# Designing a minibinder for a LAMTOR5-like protein, swap by swap

A lone tyrosine, the only aromatic residue in the target chain, sits at the end of a β-strand on the rim of the binding site. The target is the ragulator complex protein LAMTOR5-like from Comatulida, possibly just one domain of it, and its partner is a 67-residue minibinder. Every structure and binding effect here is computed, not measured.

Target sequence: MEGELDIQLDKTMNAPGVTGVICTDQQGLCLGVKGESLSQSAGLVTGLAQQAALLSSDGSKVPVVCLEYEKGNILIKSEKGVSMAVRKVKL

Starting binder: VYVIRIRPAGDNPEAQAALERNGAALSLEALLDRSNPAYPVEVEDDADDEDVREFDRRHSALIRRLQ

Computed backbone of the complex, before any changes:
């Protein structure tokens, strides 16, 4: 079990352009982090994803939040008490 | 994939830098306020770009493994 999280985070880091990934629990506690750290934002990432889910008009879909900026984006999703965020740069 | 996109409006350099440096550090109210001219919010019901699809696949795989 413990190695499975690490394996999934490593796979996420291998995608093109990914410079960092973090996984947190529902309380914002960092369960794992790789690359350019997002750990200083763990609680805020979790909170943003949870609030975005409340804005879903369907209520049954879990959104991916995409923070887009000139050099890249940050992708965030929270489901079943687990949040993940990925920082990507434009290639 | 259901996506909520948050971007800096036009060429607003302060909003751009805030998102790049620490996007989640922005106030949730400011980011989610659809009338906020600095951060227009766009909702996409069936986004299909590769970045989003790959991220969604990775998140789903993580969830399945942790259950």

In the starting model, binder Y2, I4 and I6 form backbone hydrogen bonds along target V64, C66 and E68. The binder's first helix runs from that tyrosine, Y69, across target L44 and L48. Its second helix covers the target's sheet and N-terminal helix.

Each round makes one swap in the binder and compares it with the reference, the best design so far. Only improvements are carried forward.

## Round 1: N22→H

What does histidine do in the first helix?

Result: The modelled interface is essentially unchanged. Histidine keeps the hydrogen bond to target S41, adds one to R87 and rests against L38 and I74. Extra contacts alone do not guarantee a gain.

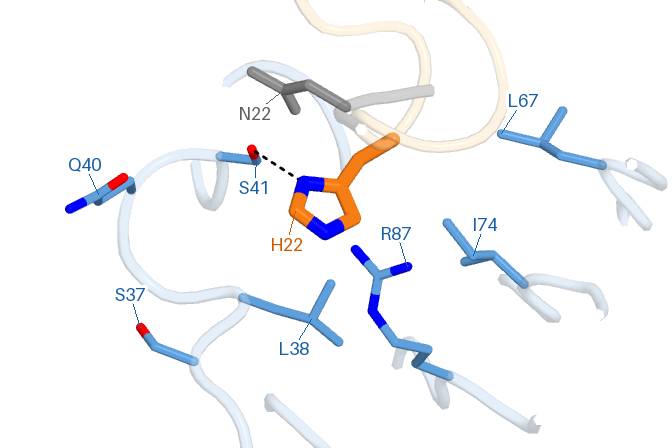
N22→H, with the old side chain gray, the new one orange and target residues, including L38, S41, I74 and R87, blue. Here and below, any dashes link polar atoms that lie close in one sampled model; the text counts only contacts that most of the models share.

## Round 2: A61→T

How does threonine fare in the second helix?

Result: The modelled interface holds steady. Both residues only graze target Q8, which probably leaves this position little influence.

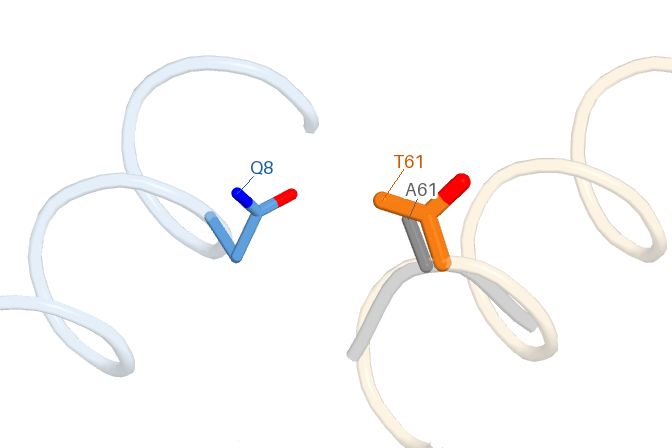
A61→T beside target Q8.

## Round 3: D45→L

What if a loop aspartate becomes hydrophobic?

Result: Little changes in the modelled interface. The salt bridge to target K61 disappears and leucine finds no lasting partner, suggesting that the bridge is dispensable.

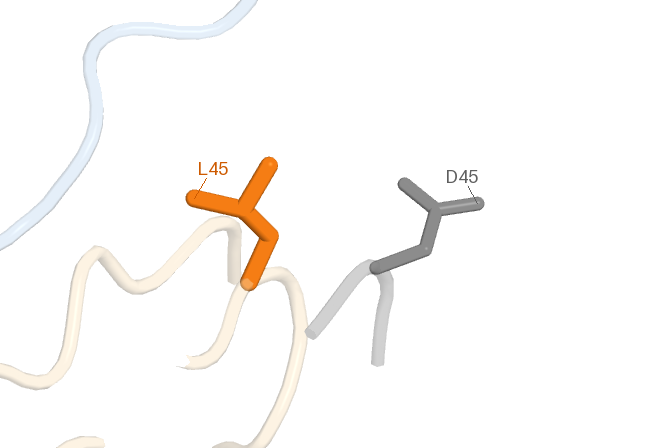
D45→L, with the old binder overlaid on the new pose.

## Round 4: R7→Y

What does tyrosine do just after the binder's first strand?

Result: The modelled interface stays level. Tyrosine still leans on target E68, and losing arginine's salt bridge to it carries no evident cost in this design.

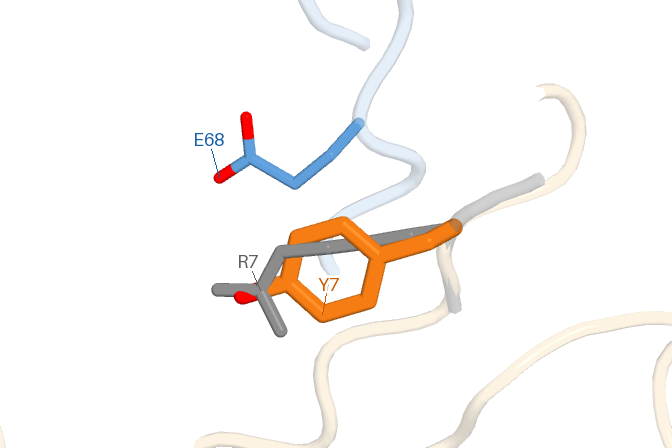
R7→Y beside target E68.

## Round 5: D45→G

What if loop position 45 has no side chain?

Result: The modelled interface is about as good as before. Glycine also gives up the salt bridge to target K61, supporting the idea that this pairing contributes little.

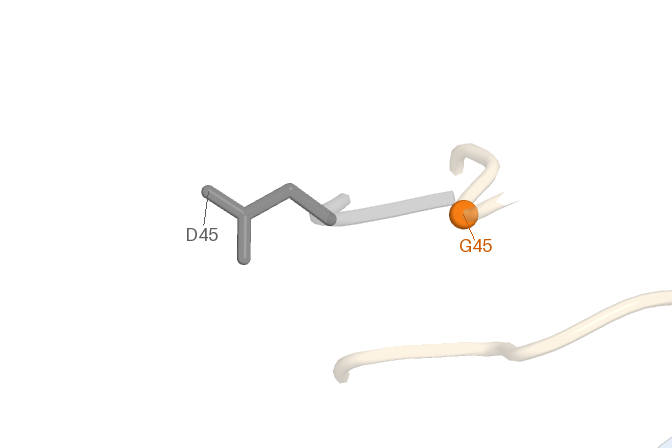
D45→G, with the old binder superimposed on the new pose.

## Round 6: Y2→L

How does leucine compare near the binder's N-terminus?

Result: The modelled interface improves, and Y2→L enters the reference. Leucine keeps the backbone hydrogen bond to target V64 and the contacts with K61 and P63, though here it does not reach S56. A purely nonpolar side chain may better suit the surface around that proline.

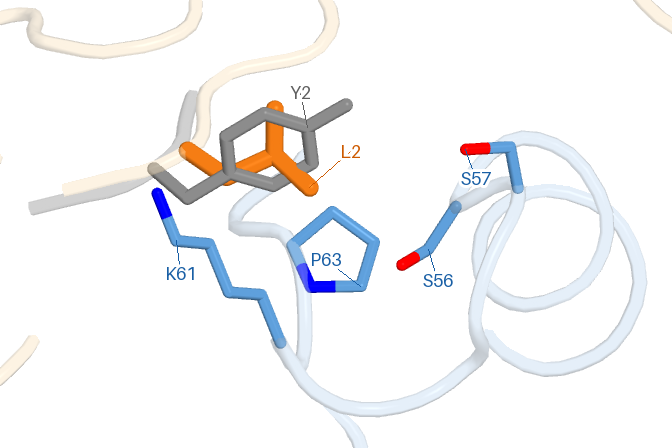
Y2→L among target S56, S57, K61 and P63.

## Round 7: E20→R

What follows a charge reversal in the first helix?

Result: The modelled interface deteriorates. Glutamate lies against target Y69, whereas arginine makes no stable contact. Target K71 and R87 are nearby and may repel another positive charge.

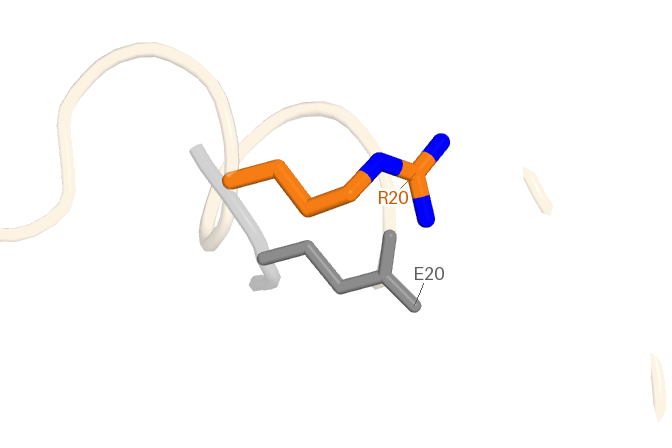
E20→R, with the old binder overlaid on the new pose.

## Round 8: E20→Y

How about an aromatic ring at the same position?

Result: With tyrosine, the modelled interface deteriorates too. The ring touches target Y69 and I74, but binder S27 loses contact with target L48 and L67. The added packing apparently cannot offset that loss or the missing charge.

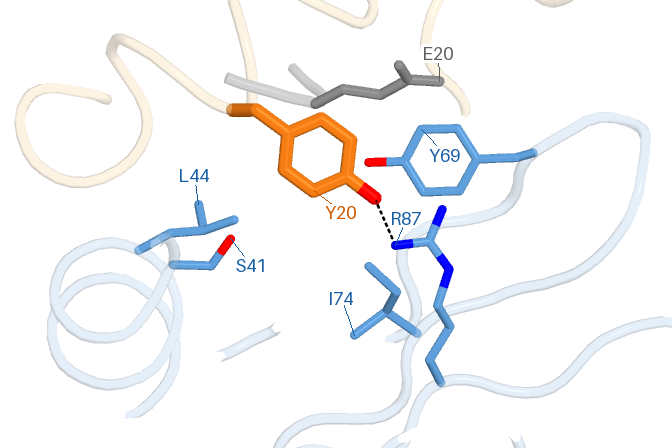
E20→Y near target Y69, I74 and R87, with the old binder overlaid on the new pose.

## Round 9: L2→F

What if position 2 regains a ring, without the hydroxyl?

Result: There is no real change in the modelled interface, so leucine stays. Phenylalanine retains leucine's contacts and reaches target S56, as tyrosine does. This hints that tyrosine's drawback is its hydroxyl rather than its bulk.

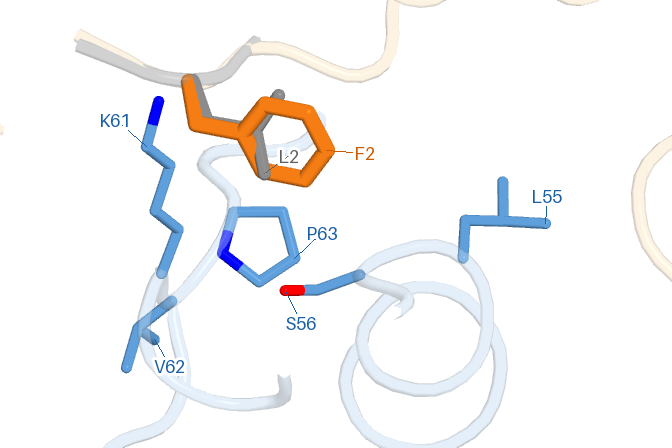
L2→F among target L55, S56, K61 and P63.

## Round 10: E20→Q

How does glutamate's neutral counterpart behave in the first helix?

Result: The modelled interface deteriorates. Glutamine still meets target Y69 and adds a backbone hydrogen bond to R87, while binder S27 again loses its contacts. Since the shape hardly changes, charge is the likely difference.

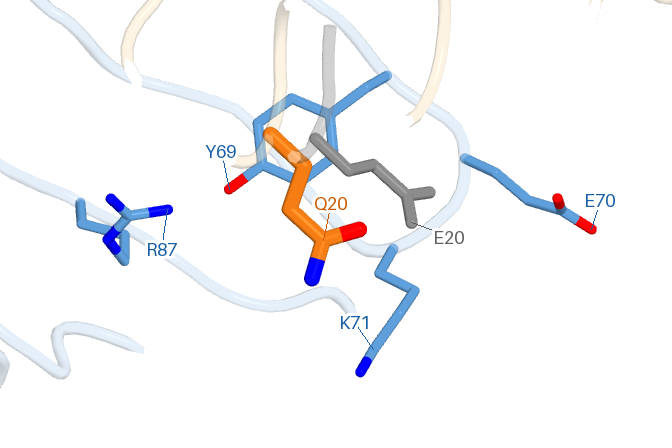
E20→Q near target Y69, E70, K71 and R87.

## Round 11: L62→M

What does a more flexible hydrophobic residue do in the second helix?

Result: The modelled interface neither gains nor loses. Methionine keeps target L5, Q8 and C23 and trades M84 for L9, so this patch seems to accept either shape.

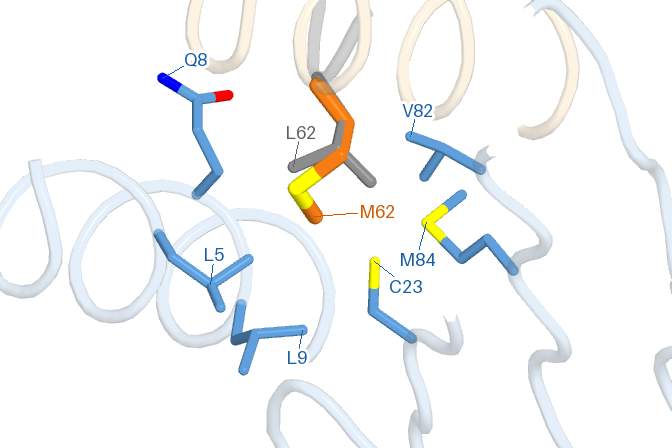
L62→M among target L5, Q8, L9, C23 and M84.

## Round 12: Q16→D

What happens with a short acid early in the first helix?

Result: The modelled interface improves, and Q16→D joins Y2→L in the reference. Aspartate stays against target Y69 and E70 and adds a hydrogen bond to the E70 backbone. That bond plausibly outweighs the cost of bringing like charges together.

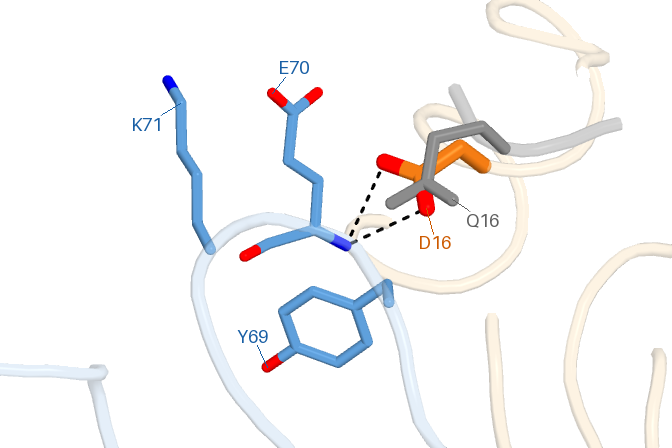
Q16→D beside target Y69, E70 and K71.

## Round 13: P8→D

What if aspartate replaces the proline following the first strand?

Result: The modelled interface deteriorates sharply. Proline only brushes target E68, while aspartate pairs with it backbone to backbone and touches Y69. However, the binder shifts, and its D16 loses contact with target Y69. Proline's rigidity may help hold the strand and helix in position.

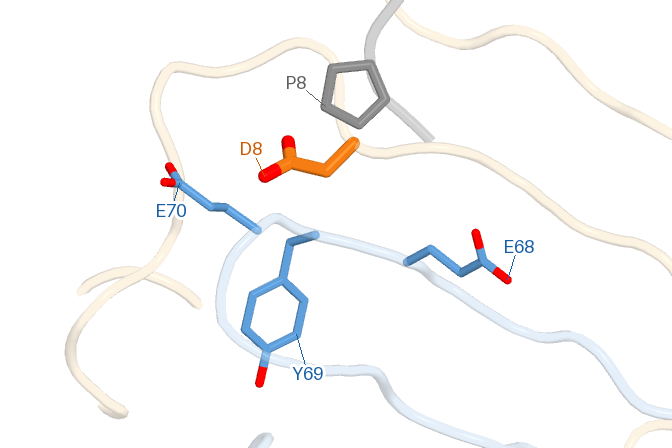
P8→D beside target E68, Y69 and E70.

## Round 14: L31→F

How does a larger hydrophobic residue fare late in the first helix?

Result: Here the modelled interface deteriorates. Phenylalanine keeps target L48 and A52 but exchanges Q51 for L55. Leucine may simply fit this helical surface better than a flat ring does.

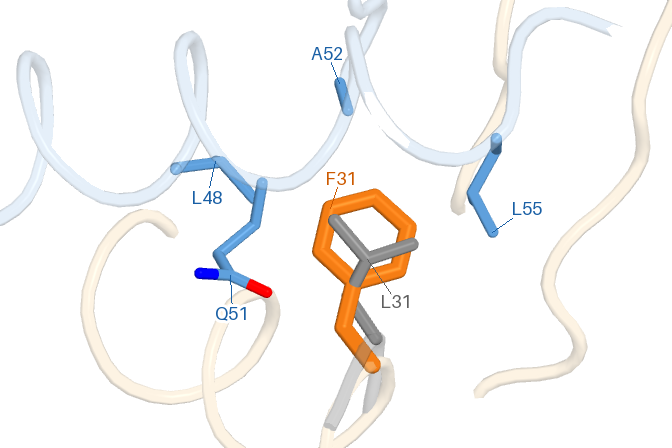
L31→F against target L48, Q51, A52 and L55.

## Round 15: D46→L

What does leucine do at loop position 46?

Result: The modelled interface deteriorates badly. Aspartate scarcely reaches target K61 and leucine has no steady partner, so the contacts do not explain the size of the drop. An effect on the binder's own loop is possible.

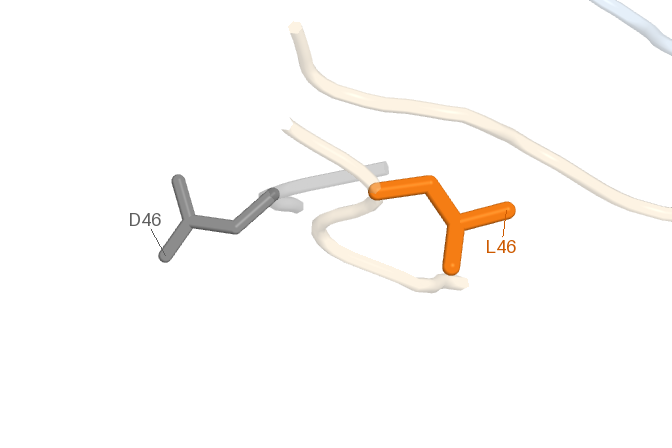
D46→L, with the old binder superimposed on the new pose.

## Round 16: E20→A

What if this first-helix glutamate is trimmed to alanine?

Result: The modelled interface deteriorates. Contact with target Y69 and the backbone hydrogen bond to R87 both survive. Every replacement tried here removes the negative charge, which suggests that attraction to target K71 and R87 matters.

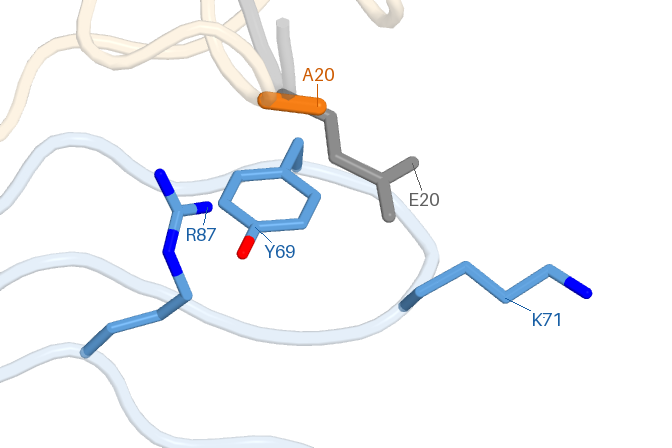
E20→A near target Y69, K71 and R87.

## Round 17: R65→Q

How does a neutral residue do near the second helix's end?

Result: With glutamine, the modelled interface deteriorates. It still lies against target E4 and Q8 but cannot form arginine's salt bridge to E4, the probable source of the loss.

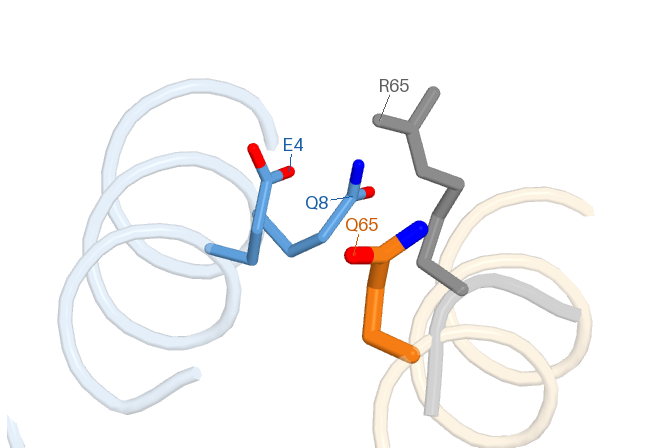
R65→Q beside target E4 and Q8.

## Round 18: R7→Y

How does round 4's swap behave alongside Y2→L and Q16→D?

Result: This time the modelled interface deteriorates severely. Tyrosine again touches target E68 without a salt bridge, but now binder L2, I4 and R5 also lose contact with target S56, L55 and C66, respectively. The bridge is lost in both rounds, so the cost seems to depend on the surrounding design.

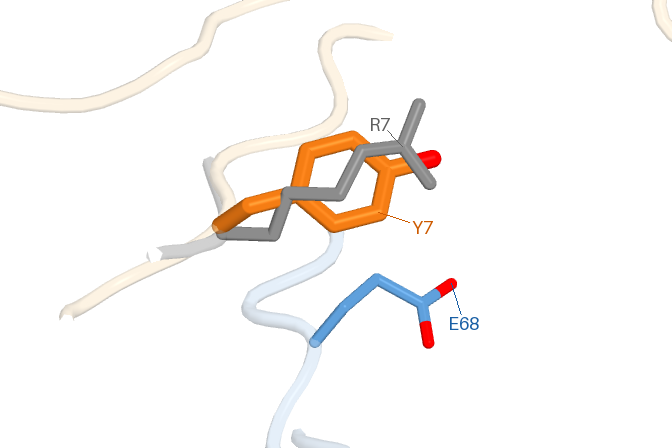
R7→Y next to target E68.

## Round 19: A24→P

What does proline do within the first helix?

Result: The modelled interface improves, and A24→P is kept. Alanine rests on target L44, whereas proline reaches L67 on the paired strand. Proline often disrupts helices, but here its nonpolar ring may settle well between the target's helix and sheet.

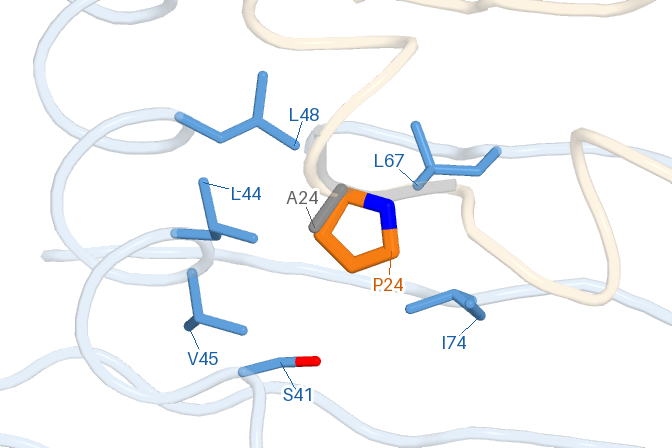
A24→P among target L44, V45, L48, L67 and I74.

## The final design: Y2→L + Q16→D + A24→P

The best design carries these three swaps. Its interface is confidently predicted and, in the model, far better than the starting one.

Final binder: VLVIRIRPAGDNPEADAALERNGPALSLEALLDRSNPAYPVEVEDDADDEDVREFDRRHSALIRRLQ

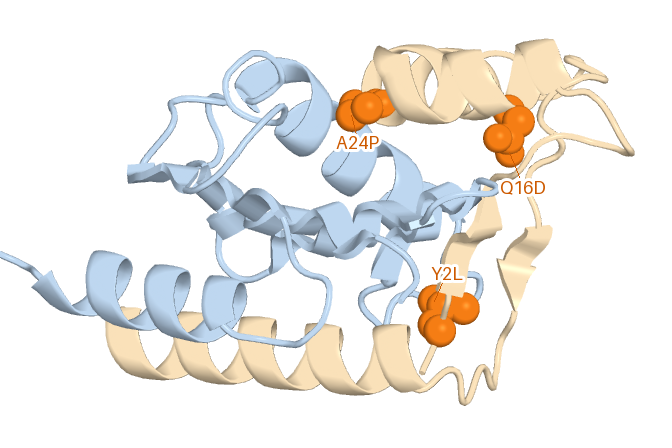
The final complex, with the target pale blue, the binder pale orange and the side chains of Y2→L + Q16→D + A24→P as orange spheres.

## What this target wants from a binder

The predictions favor a strand paired with target V64, C66 and E68, supported by two helices. Binder I4 and I6 line that strand, while F55 and H59 lie on the target's sheet. None of these was swapped, so their importance is inferred from contacts alone.

Nonpolar binder positions do best in the models with leucine or phenylalanine at 2, proline at 24, leucine at 31 and leucine or methionine at 62. Around target Y69, the predictions favor acids: binder D16 for the target's backbone, and E20 near its basic residues. Arginine is preferred at binder 65, facing target E4, and in the improved design at 7, facing target E68.

The models argue against tyrosine at binder position 2, phenylalanine at 31 and losing the charge at 20 or 65. The swaps tried at 22, 45 and 61 make little difference. Sparse contact does not make a position free to change, however: binder P8 and D46 hardly meet the target, yet P8→D and D46→L bring some of the largest predicted losses.